An aspartate on a loop of large ribosomal subunit protein uL5, from Maridesulfovibrio salexigens, is the landmark of this binding site. The starting design, a 75-residue helical minibinder, gathers four side chains around it. Every structure and outcome here is a prediction, with no affinity measurement behind it.

The target sequence: MTRLEKIYTDKVAPALNKEFGYKSSMEIPGIKAISLNIGLGEASQNAKLIDGAVEELTAIAGQRAVVTRAKKSIAAFKLREGMPVGSRVTLRRDLMWDFLDKLISFALPRVRDFRGIPDKGFDGRGNFTLGIKELTIFPEIQLDKIEITKGMNVTIVTSAKTDKEGKMLLELLGMPFKK

The starting binder: DEDLYIDFVIELMLKRQKYVEKAKENGKDADIDELNKVMKDSIDEFEKADLDKEEKDKLFEEFKEKLKKAYEKLQ

A model of the two together, with the target as the first chain:
């Protein structure tokens, strides 16, 4: 059991149950998956940048990332359906917990002028997304091999029914939301 | 089925995030409430449905269009 999963089981889940008064343990909010997504937009026309995105995302995630492809033609980017546009990986179980721990404990503190995460990333159903503007906050990323600045979306899928529950879940796990 | 639910939520959340970022780039305060209403209703509907893959794909396209319309109201 990873460090953060142990904290969830021993401290976070009981605190959520006490705060919200759940009738069964199955109602207690948890984390189902974390998705990492890099979209390259117009830069996706350079095949080397797609390969770089796949490599960087794989290094960060600890799991092989896949190429994402356009589902419809995008005239502004001169993209056709099926052309590569970025990279994605979905983390579950131990890799999910390891990534979340690294994000909270290592990466977020390295964000330039970090003042906390705004809570506008909640979707109305307790799921959360965070935009990371530069991947260099992760220890796996080598500064001297970066050709372009890439952003990444981190999507946390929870079993929470409300944003209030989802926010408390993530706060208790250590997510540094703005006050 | 659990995997389909997770993929569905991820796809919609990525679309929502794109719209939030577009609003911010245009110097507007995004009205998150309208986007989140669509998100919650869509996830609730998907969670209740016992659908095959084709039916889920159709629902997903409907929900993406609803998100687009909600974003356009903010403009």
């Amino acid at each position: 059991m990873t460090r953060l999963e142990k904290i969830y089981t021993d401290k976070v889940a009981p605190a959520l149950n006490k705060e919200f008064g759940y009738k069964s343990s199955m109602e207690i909010p948890g984390i189902k998956a974390i998705s990492l997504n890099i979209g390259l937009g117009e830069a996706s026309q350079n095949a080397k940048l797609i390969d770089g995105a796949v490599e960087e995302l794989t290094a960060i995630a600890g799991q092989r990332a896949v190429v994402t492809r356009a589902k419809k033609s995008i005239a502004a980017f001169k993209l056709r359906e099926g052309m590569p546009v970025g990279s994605r990986v979905t983390l579950r179980r131990d890799l999910m917990w390891d990534f979340l721990d690294k994000l909270i404990s290592f990466a977020l503190p390295r964000v330039r002028d970090f003042r906390g995460i705004p809570d506008k990333g909640f979707d109305g159903r307790g799921n959360f997304t965070l935009g990371i503007k530069e991947l260099t906050i992760f220890p796996e990323i080598q500064l001297d091999k970066i050709e372009i600045t890439k952003g990444m979306n981190v999507t946390i899928v929870t079993s929470a029914k409300t944003d209030k529950e989802g926010k408390m879940l993530l706060e208790l796990l250590g997510m540094p939301f703005k006050k | 089925d659990e995997d389909l639910y997770i993929d569905f939520v991820i796809e919609l959340m990525l679309k929502r995030q794109k719209y939030v970022e577009k609003a911010k780039e245009n110097g507007k305060d995004a009205d998150i409430d309208e986007l989140n209403k669509v998100m919650k209703d869509s996830i609730d509907e998907f969670e209740k449905a016992d659908l095959d893959k084709e039916e889920k794909d159709k629902l997903f396209e409907e929900f993406k269009e609803k998100l687009k319309k909600a974003y356009e109201k903010l403009q």

The binder's first helix lies across the target's strands, while its second follows the loop carrying the target's Asp123 and Arg125. Each step swaps binder residues and is compared with the parent sequence, the best design so far.

With alanine in place of Lys48, the binder is predicted to grip the target about as tightly. Neither side chain at this second-helix position makes lasting contact with the target, so the charge seems dispensable. The parent sequence stays.

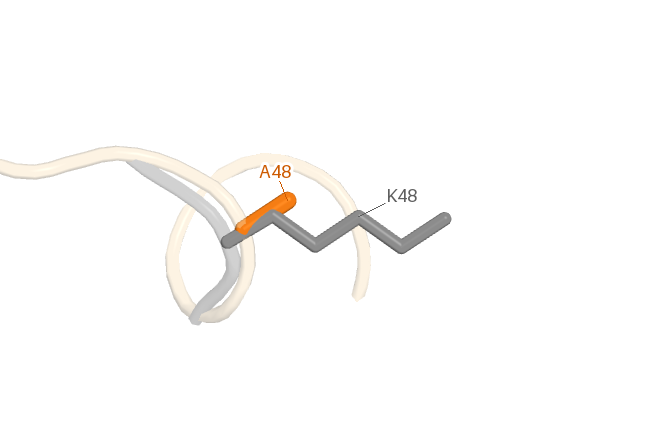
Alanine in place of Lys48, with no target residue near enough to draw; close-ups show old side chains in gray, new ones in orange and target residues in blue. The close-ups each come from a single predicted structure, whose polar contacts are dashed; a bond that most other predictions lack is treated as absent in the text.

With methionine in place of Ile10, predicted affinity decreases. Isoleucine, in the first helix, rests against the target's Ser35 and Val157. Methionine keeps Ser35 but trades Val157 for Arg88 and Thr155, and the binder's Glu2 and Ile6 lose the target's Lys32. A compact, branched hydrophobic group probably fits this strand surface better than a long, flexible one. The swap is dropped.

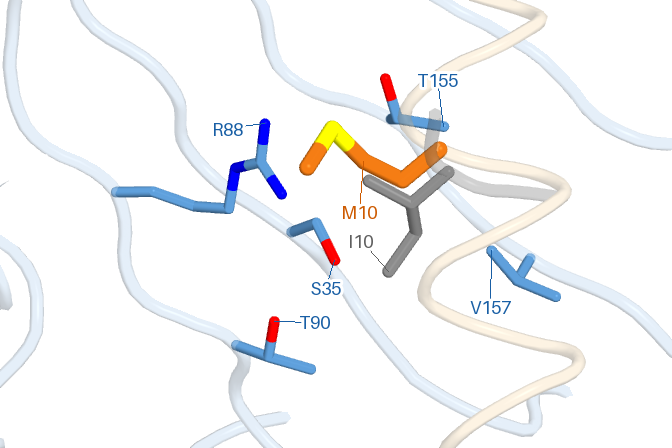
Methionine in place of Ile10, with the target's Ser35, Arg88, Thr155 and Val157.

The short version for tyrosine in place of Ile6, glutamine in place of Glu11 and lysine in place of Ile43: likely much worse binding. In the parent sequence, Ile6 touches the target's Lys32 and Ala33, Glu11 forms a salt bridge with its Arg88, and Ile43 leans on its Arg125. The variant cannot be placed reliably on the target, so its contacts are unknown. Added bulk, a lost charge pair or repulsion from Arg125 could each contribute, and all three swaps are discarded.

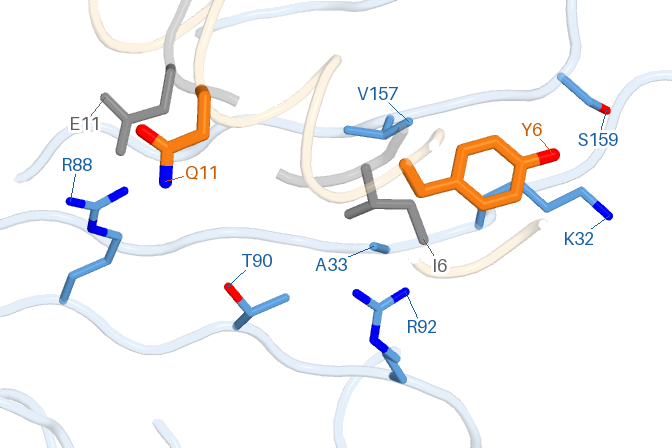
Tyrosine in place of Ile6 and glutamine in place of Glu11, with the target's Lys32, Ala33 and Arg88.

As for threonine in place of Ile10, lysine in place of Arg16 and aspartate in place of Glu47, the binder ends up binding far worse in the model. Threonine retains the target's Ser35 but not Val157. Arg16, in the first helix, hydrogen-bonds to the target backbone at Lys120 and Phe122 and lies against Asp123, whereas lysine keeps only the Phe122 bond. Glu47, in the second helix, pairs with the target's Arg125 and Lys161, but the shorter aspartate reaches only Arg125. Each conservative swap sheds a contact, and none is kept.

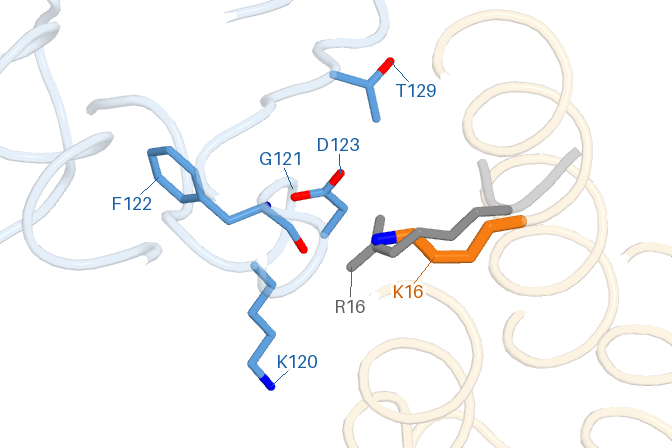
Lysine in place of Arg16, with the target's Lys120, Phe122 and Asp123.

The form with tyrosine in place of Arg16, arginine in place of Lys40 and leucine in place of Ile43 is expected to grip much less tightly. Tyrosine lies against the target's Phe122, Asp123 and Thr129 and bonds to the Phe122 backbone, but misses the Lys120 bond. Arg40 settles against the target's Gly124, and leucine still meets Arg125. Even new hydrogen bonds from the binder's Gln17 to the target's Thr129 and Asn153 do not compensate, and the parent sequence stands.

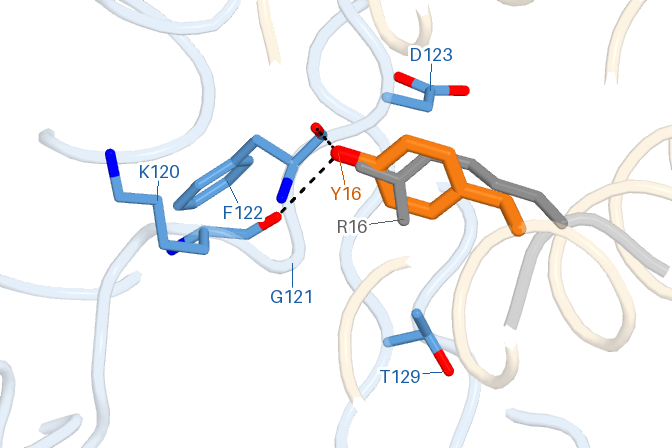
Tyrosine in place of Arg16, with the target's Lys120, Phe122, Asp123 and Thr129.

With isoleucine in place of Arg16, computed affinity falls sharply. Isoleucine has no side-chain hydrogen-bond donor and makes no lasting target contact, and the binder's Glu11 also loses its salt bridge. This lone swap shows that the position matters. Arginine's reach and multiple donors probably let it hold two backbone sites at once, which none of the three replacements manages. Arginine stays.

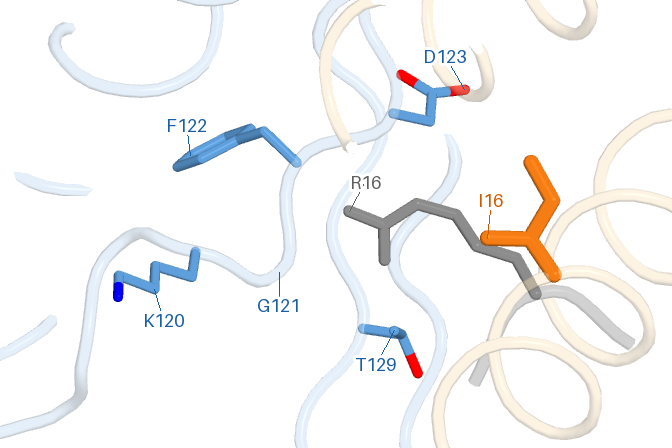
Isoleucine in place of Arg16, with the target's Lys120, Phe122 and Asp123.

For valine in place of Leu14, valine in place of Ile43 and alanine in place of Glu47, the likely result is much worse binding. Leu14, in the first helix, spans the target's Asn37 and Asn153, while valine covers only Asn37. Val43 still meets the target's Arg125, but Ala47 forfeits both salt bridges, and the binder's Arg16 loses part of its hold. Reduced reach and lost charge are plausible causes, inseparable here. The variant is set aside.

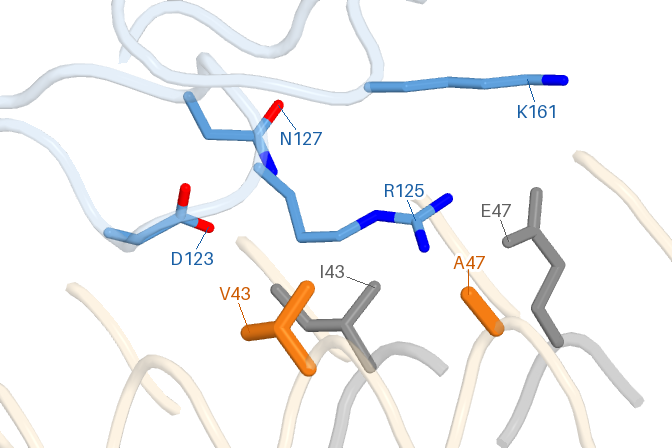
Valine in place of Ile43 and alanine in place of Glu47, with the target's Arg125 and Lys161.

Given glutamate in place of Tyr5, arginine in place of Ile10 and asparagine in place of Leu14, the binder is predicted to bind far worse. Glu5 gains a salt bridge to the target's Lys32, which tyrosine only grazed, but the binder's Glu2 and Glu11 lose theirs. Arg10 brings positive charge close to the target's Arg88, and Asn14 lets go of both target asparagines. This stretch of helix seems to need its hydrophobic side chains, and the swaps are dropped.

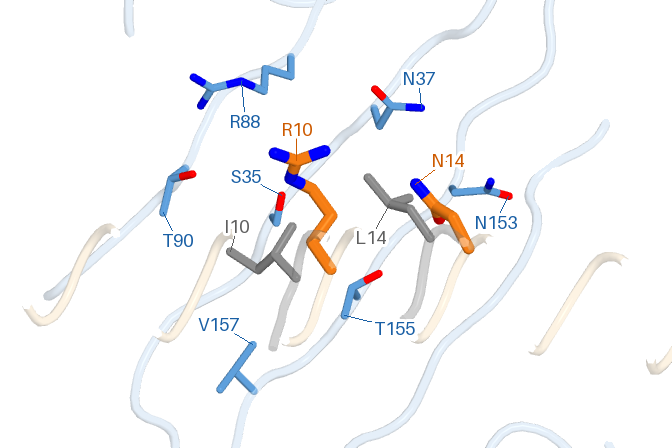
Arginine in place of Ile10 and asparagine in place of Leu14, with the target's Ser35, Asn37, Arg88 and Asn153.

The form with histidine in place of Asn36, leucine in place of Met39 and asparagine in place of Phe60 has a much looser modelled grip. In the second helix, histidine preserves Asn36's bond to the target's Phe122 backbone but not its contact with Asp123 and Gly124. Leucine, like methionine, touches Asp123. Phe60, in the third helix, only brushes the target, so its replacement may act through the binder's fold. The causes cannot be separated, and the parent sequence remains.

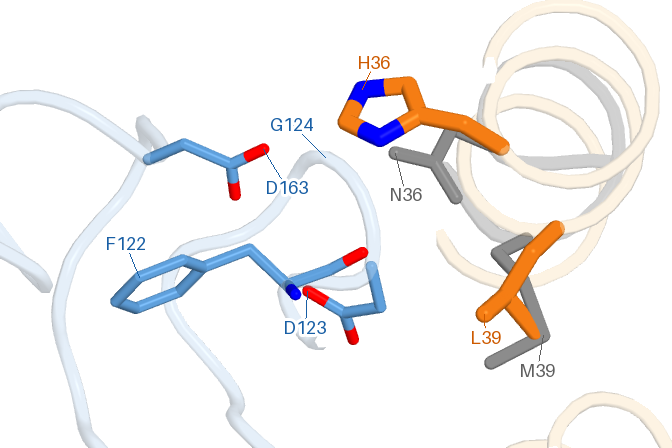
Histidine in place of Asn36 and leucine in place of Met39, with the target's Phe122, Asp123 and Gly124.

With glutamine in place of Met39, predicted affinity drops steeply. Glutamine stays against the target's Asp123 and even adds a hydrogen bond to it. However, the binder's Arg16 and Ile32 lose the target's Lys120, and Glu11 loses its salt bridge. The new bond may not repay the cost of burying a polar amide and disturbing its neighbours. Methionine is retained.

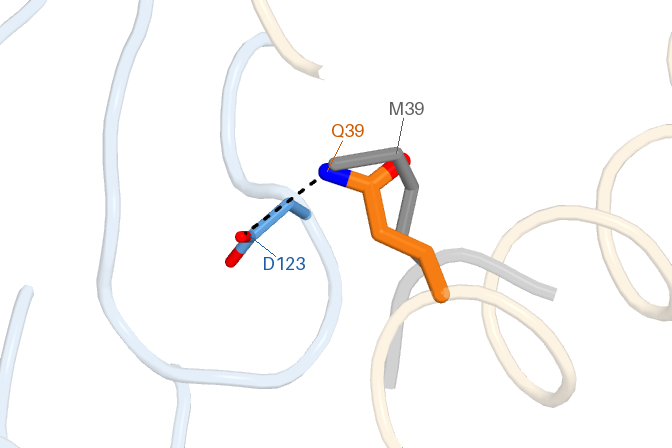
Glutamine in place of Met39, with the target's Asp123.

In short, methionine in place of Lys18, aspartate in place of Glu61 and alanine in place of Leu74 likely give better binding. Position 18 is in the first helix and the others in the third. None holds the target steadily before or after, although Glu61 skims its Lys72. The only new contact, between the binder's Lys40 and the target's Arg125, hardly explains the gain, and no single swap can be credited. This variant becomes the parent sequence.

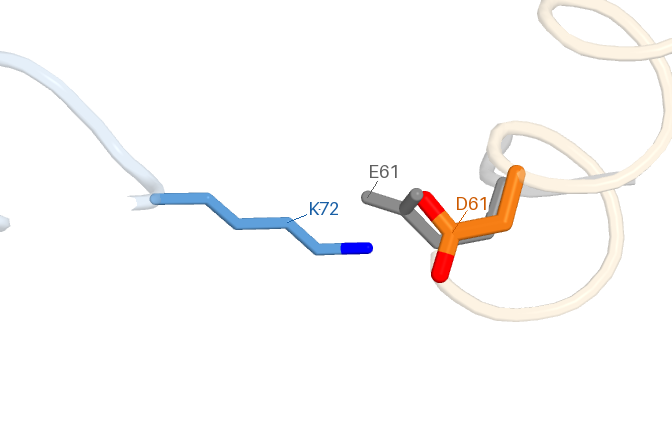
Aspartate in place of Glu61, with the target's Lys72.

As for methionine in place of Lys68, the binder is expected to bind about as well as before. Neither residue engages the target from this third-helix position. The binder's Lys40 slips off the target's Arg125 without evident cost, suggesting that this contact matters little. The swap is not adopted.

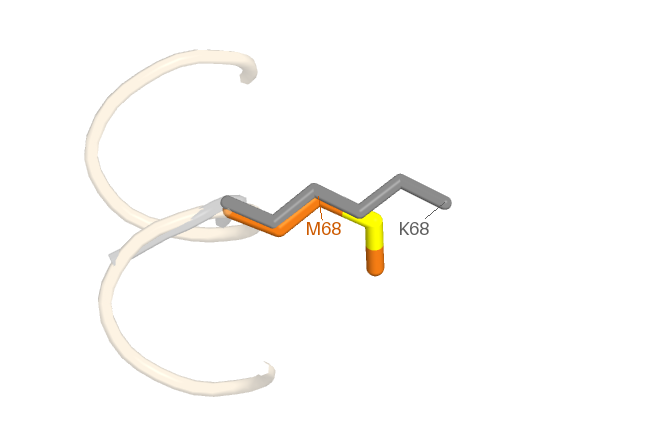
Methionine in place of Lys68, with no target residue near enough to draw.

The form with aspartate in place of Glu2, arginine in place of Glu21 and methionine in place of Ile43 is predicted to grip far less tightly. Asp2 keeps the salt bridge to the target's Lys32 but lies less closely against it, and Arg21 finds no partner. Met43 extends beyond the target's Arg125 to Asp123, while the binder's Met39 loses Asp123. The two methionines may compete for space, though that is not tested alone. None of these swaps is kept.

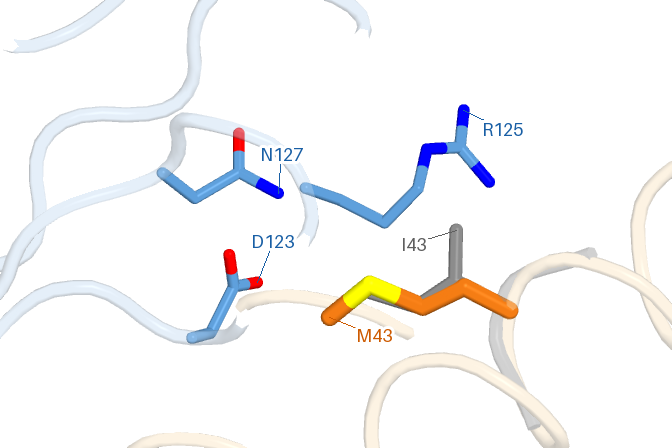
Methionine in place of Ile43, with the target's Asp123 and Arg125.

With leucine in place of Gln17, aspartate in place of Ile32 and aspartate in place of Lys40, modelled affinity decreases greatly. Leucine keeps the target's Thr129 and adds Asn153, Asp32 remains marginal to Lys120, and Asp40 forms a salt bridge with Arg125. Against these apparent gains, the binder's Arg16 loses its Lys120 bond and Tyr5 loses a bond to Arg125. Aspartate also favors helices poorly, so two of them may unsettle the second helix. The parent sequence is unchanged.

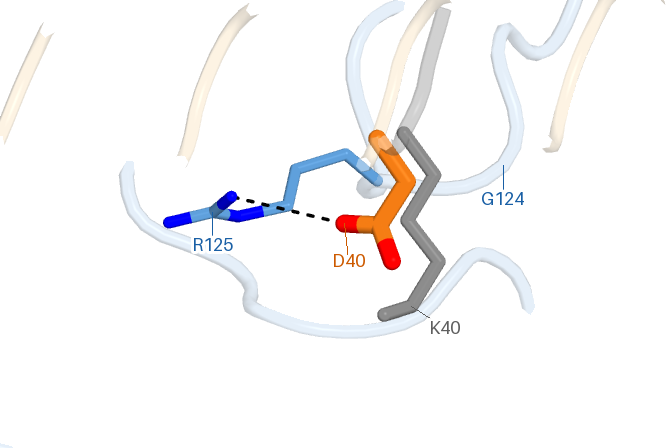
Aspartate in place of Lys40, with the target's Gly124 and Arg125.

The verdict on isoleucine in place of Met39 is likely worse binding. Isoleucine still touches the target's Asp123, but the binder's Arg16 shifts a backbone bond from Lys120 to Gly121. Since glutamine and leucine variants also disturb Arg16, methionine's flexible, nonpolar chain may help seat that arginine. The swap is dropped.

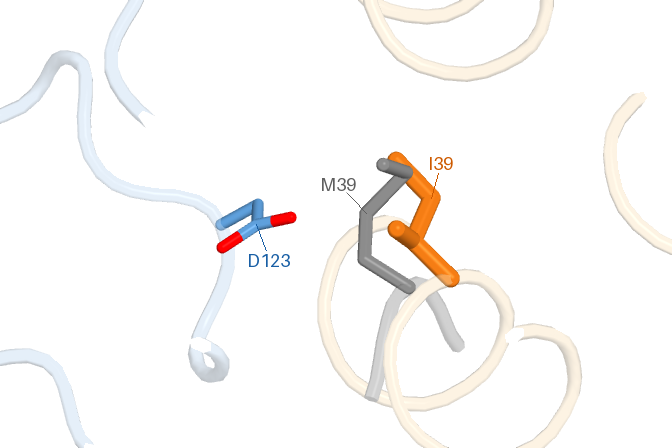
Isoleucine in place of Met39, with the target's Asp123.

With arginine in place of Phe63, the binder ends up binding better in the prediction. Neither residue has a lasting target contact from the third helix. The neighbouring Lys64 moves away from the target's Lys71, which may ease repulsion, while the binder's Tyr5 loses its bond to Arg125. The effect appears indirect, and this variant becomes the parent sequence.

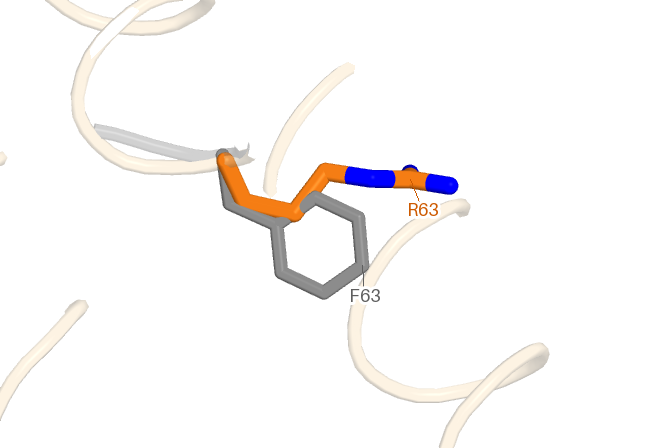
Arginine in place of Phe63, with no target residue near enough to draw.

The form with phenylalanine in place of Asp3, methionine in place of Glu21 and leucine in place of Phe60 is expected to grip about as tightly. None of the new residues engages the target. Asp3's salt bridge to the target's Arg92 disappears and the binder's Lys64 returns toward Lys71, so neither feature seems decisive, unless the swaps offset one another. The parent sequence stays.

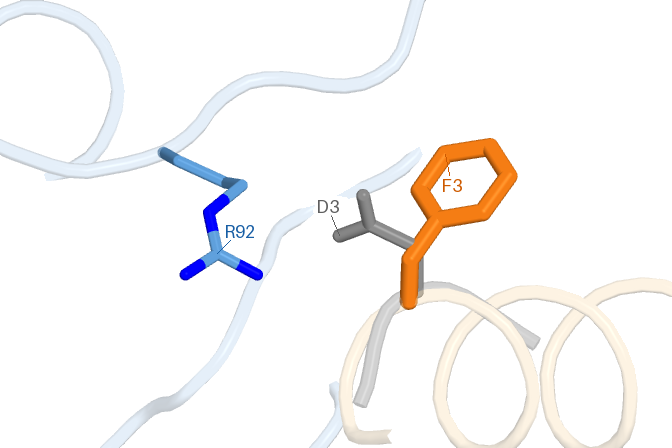
Phenylalanine in place of Asp3, with the target's Arg92.

With arginine in place of Tyr5, predicted affinity is maintained. Tyrosine rests on the target's Lys32 in this parent sequence. Arginine instead bonds to the target's Thr158 backbone and approaches the like-charged Arg125, while the binder's Glu2 loses its salt bridge. Gains and losses may cancel, and the swap is not adopted.

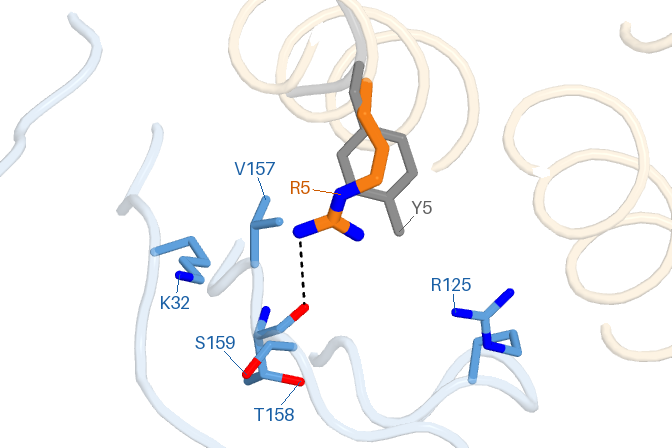
Arginine in place of Tyr5, with the target's Lys32, Arg125 and Thr158.

The best design overall carries methionine in place of Lys18, aspartate in place of Glu61, arginine in place of Phe63 and alanine in place of Leu74. It is predicted to bind better than the start, with a confidently modelled interface, although none of these four residues steadily touches the target.

Its sequence: DEDLYIDFVIELMLKRQMYVEKAKENGKDADIDELNKVMKDSIDEFEKADLDKEEKDKLFDERKEKLKKAYEKAQ

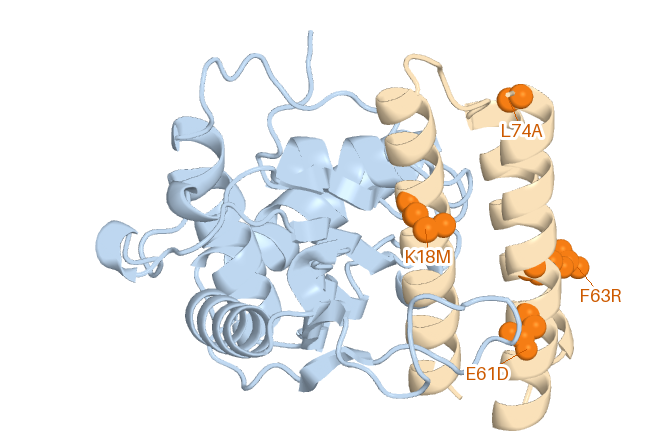
The final complex, with the target pale blue, the binder pale orange and side chains that differ from the start as orange spheres.

The predictions favor a binder that surrounds the target's Asp123 loop and covers the adjacent strands. Single swaps support three binder positions most clearly: arginine at 16 for the backbone of Lys120 and Phe122, flexible nonpolar methionine at 39 against Asp123, and branched isoleucine at 10 over Ser35 and Val157. Combined swaps suggest, less firmly, keeping hydrophobic Ile6, Leu14 and Ile43, compact polar Asn36, and acidic Glu11 and Glu47, which face the target's Arg88 and its Arg125 and Lys161 respectively. The binder's Val9, Met13 and Asp44 also carry contacts but are untested, while the salt bridges from Glu2 and Asp3 appear more negotiable. The predictions argue against shortening side chains that span two partners, putting polar groups at the central hydrophobic positions, and gaining a new contact at the expense of Arg16's hold on the loop.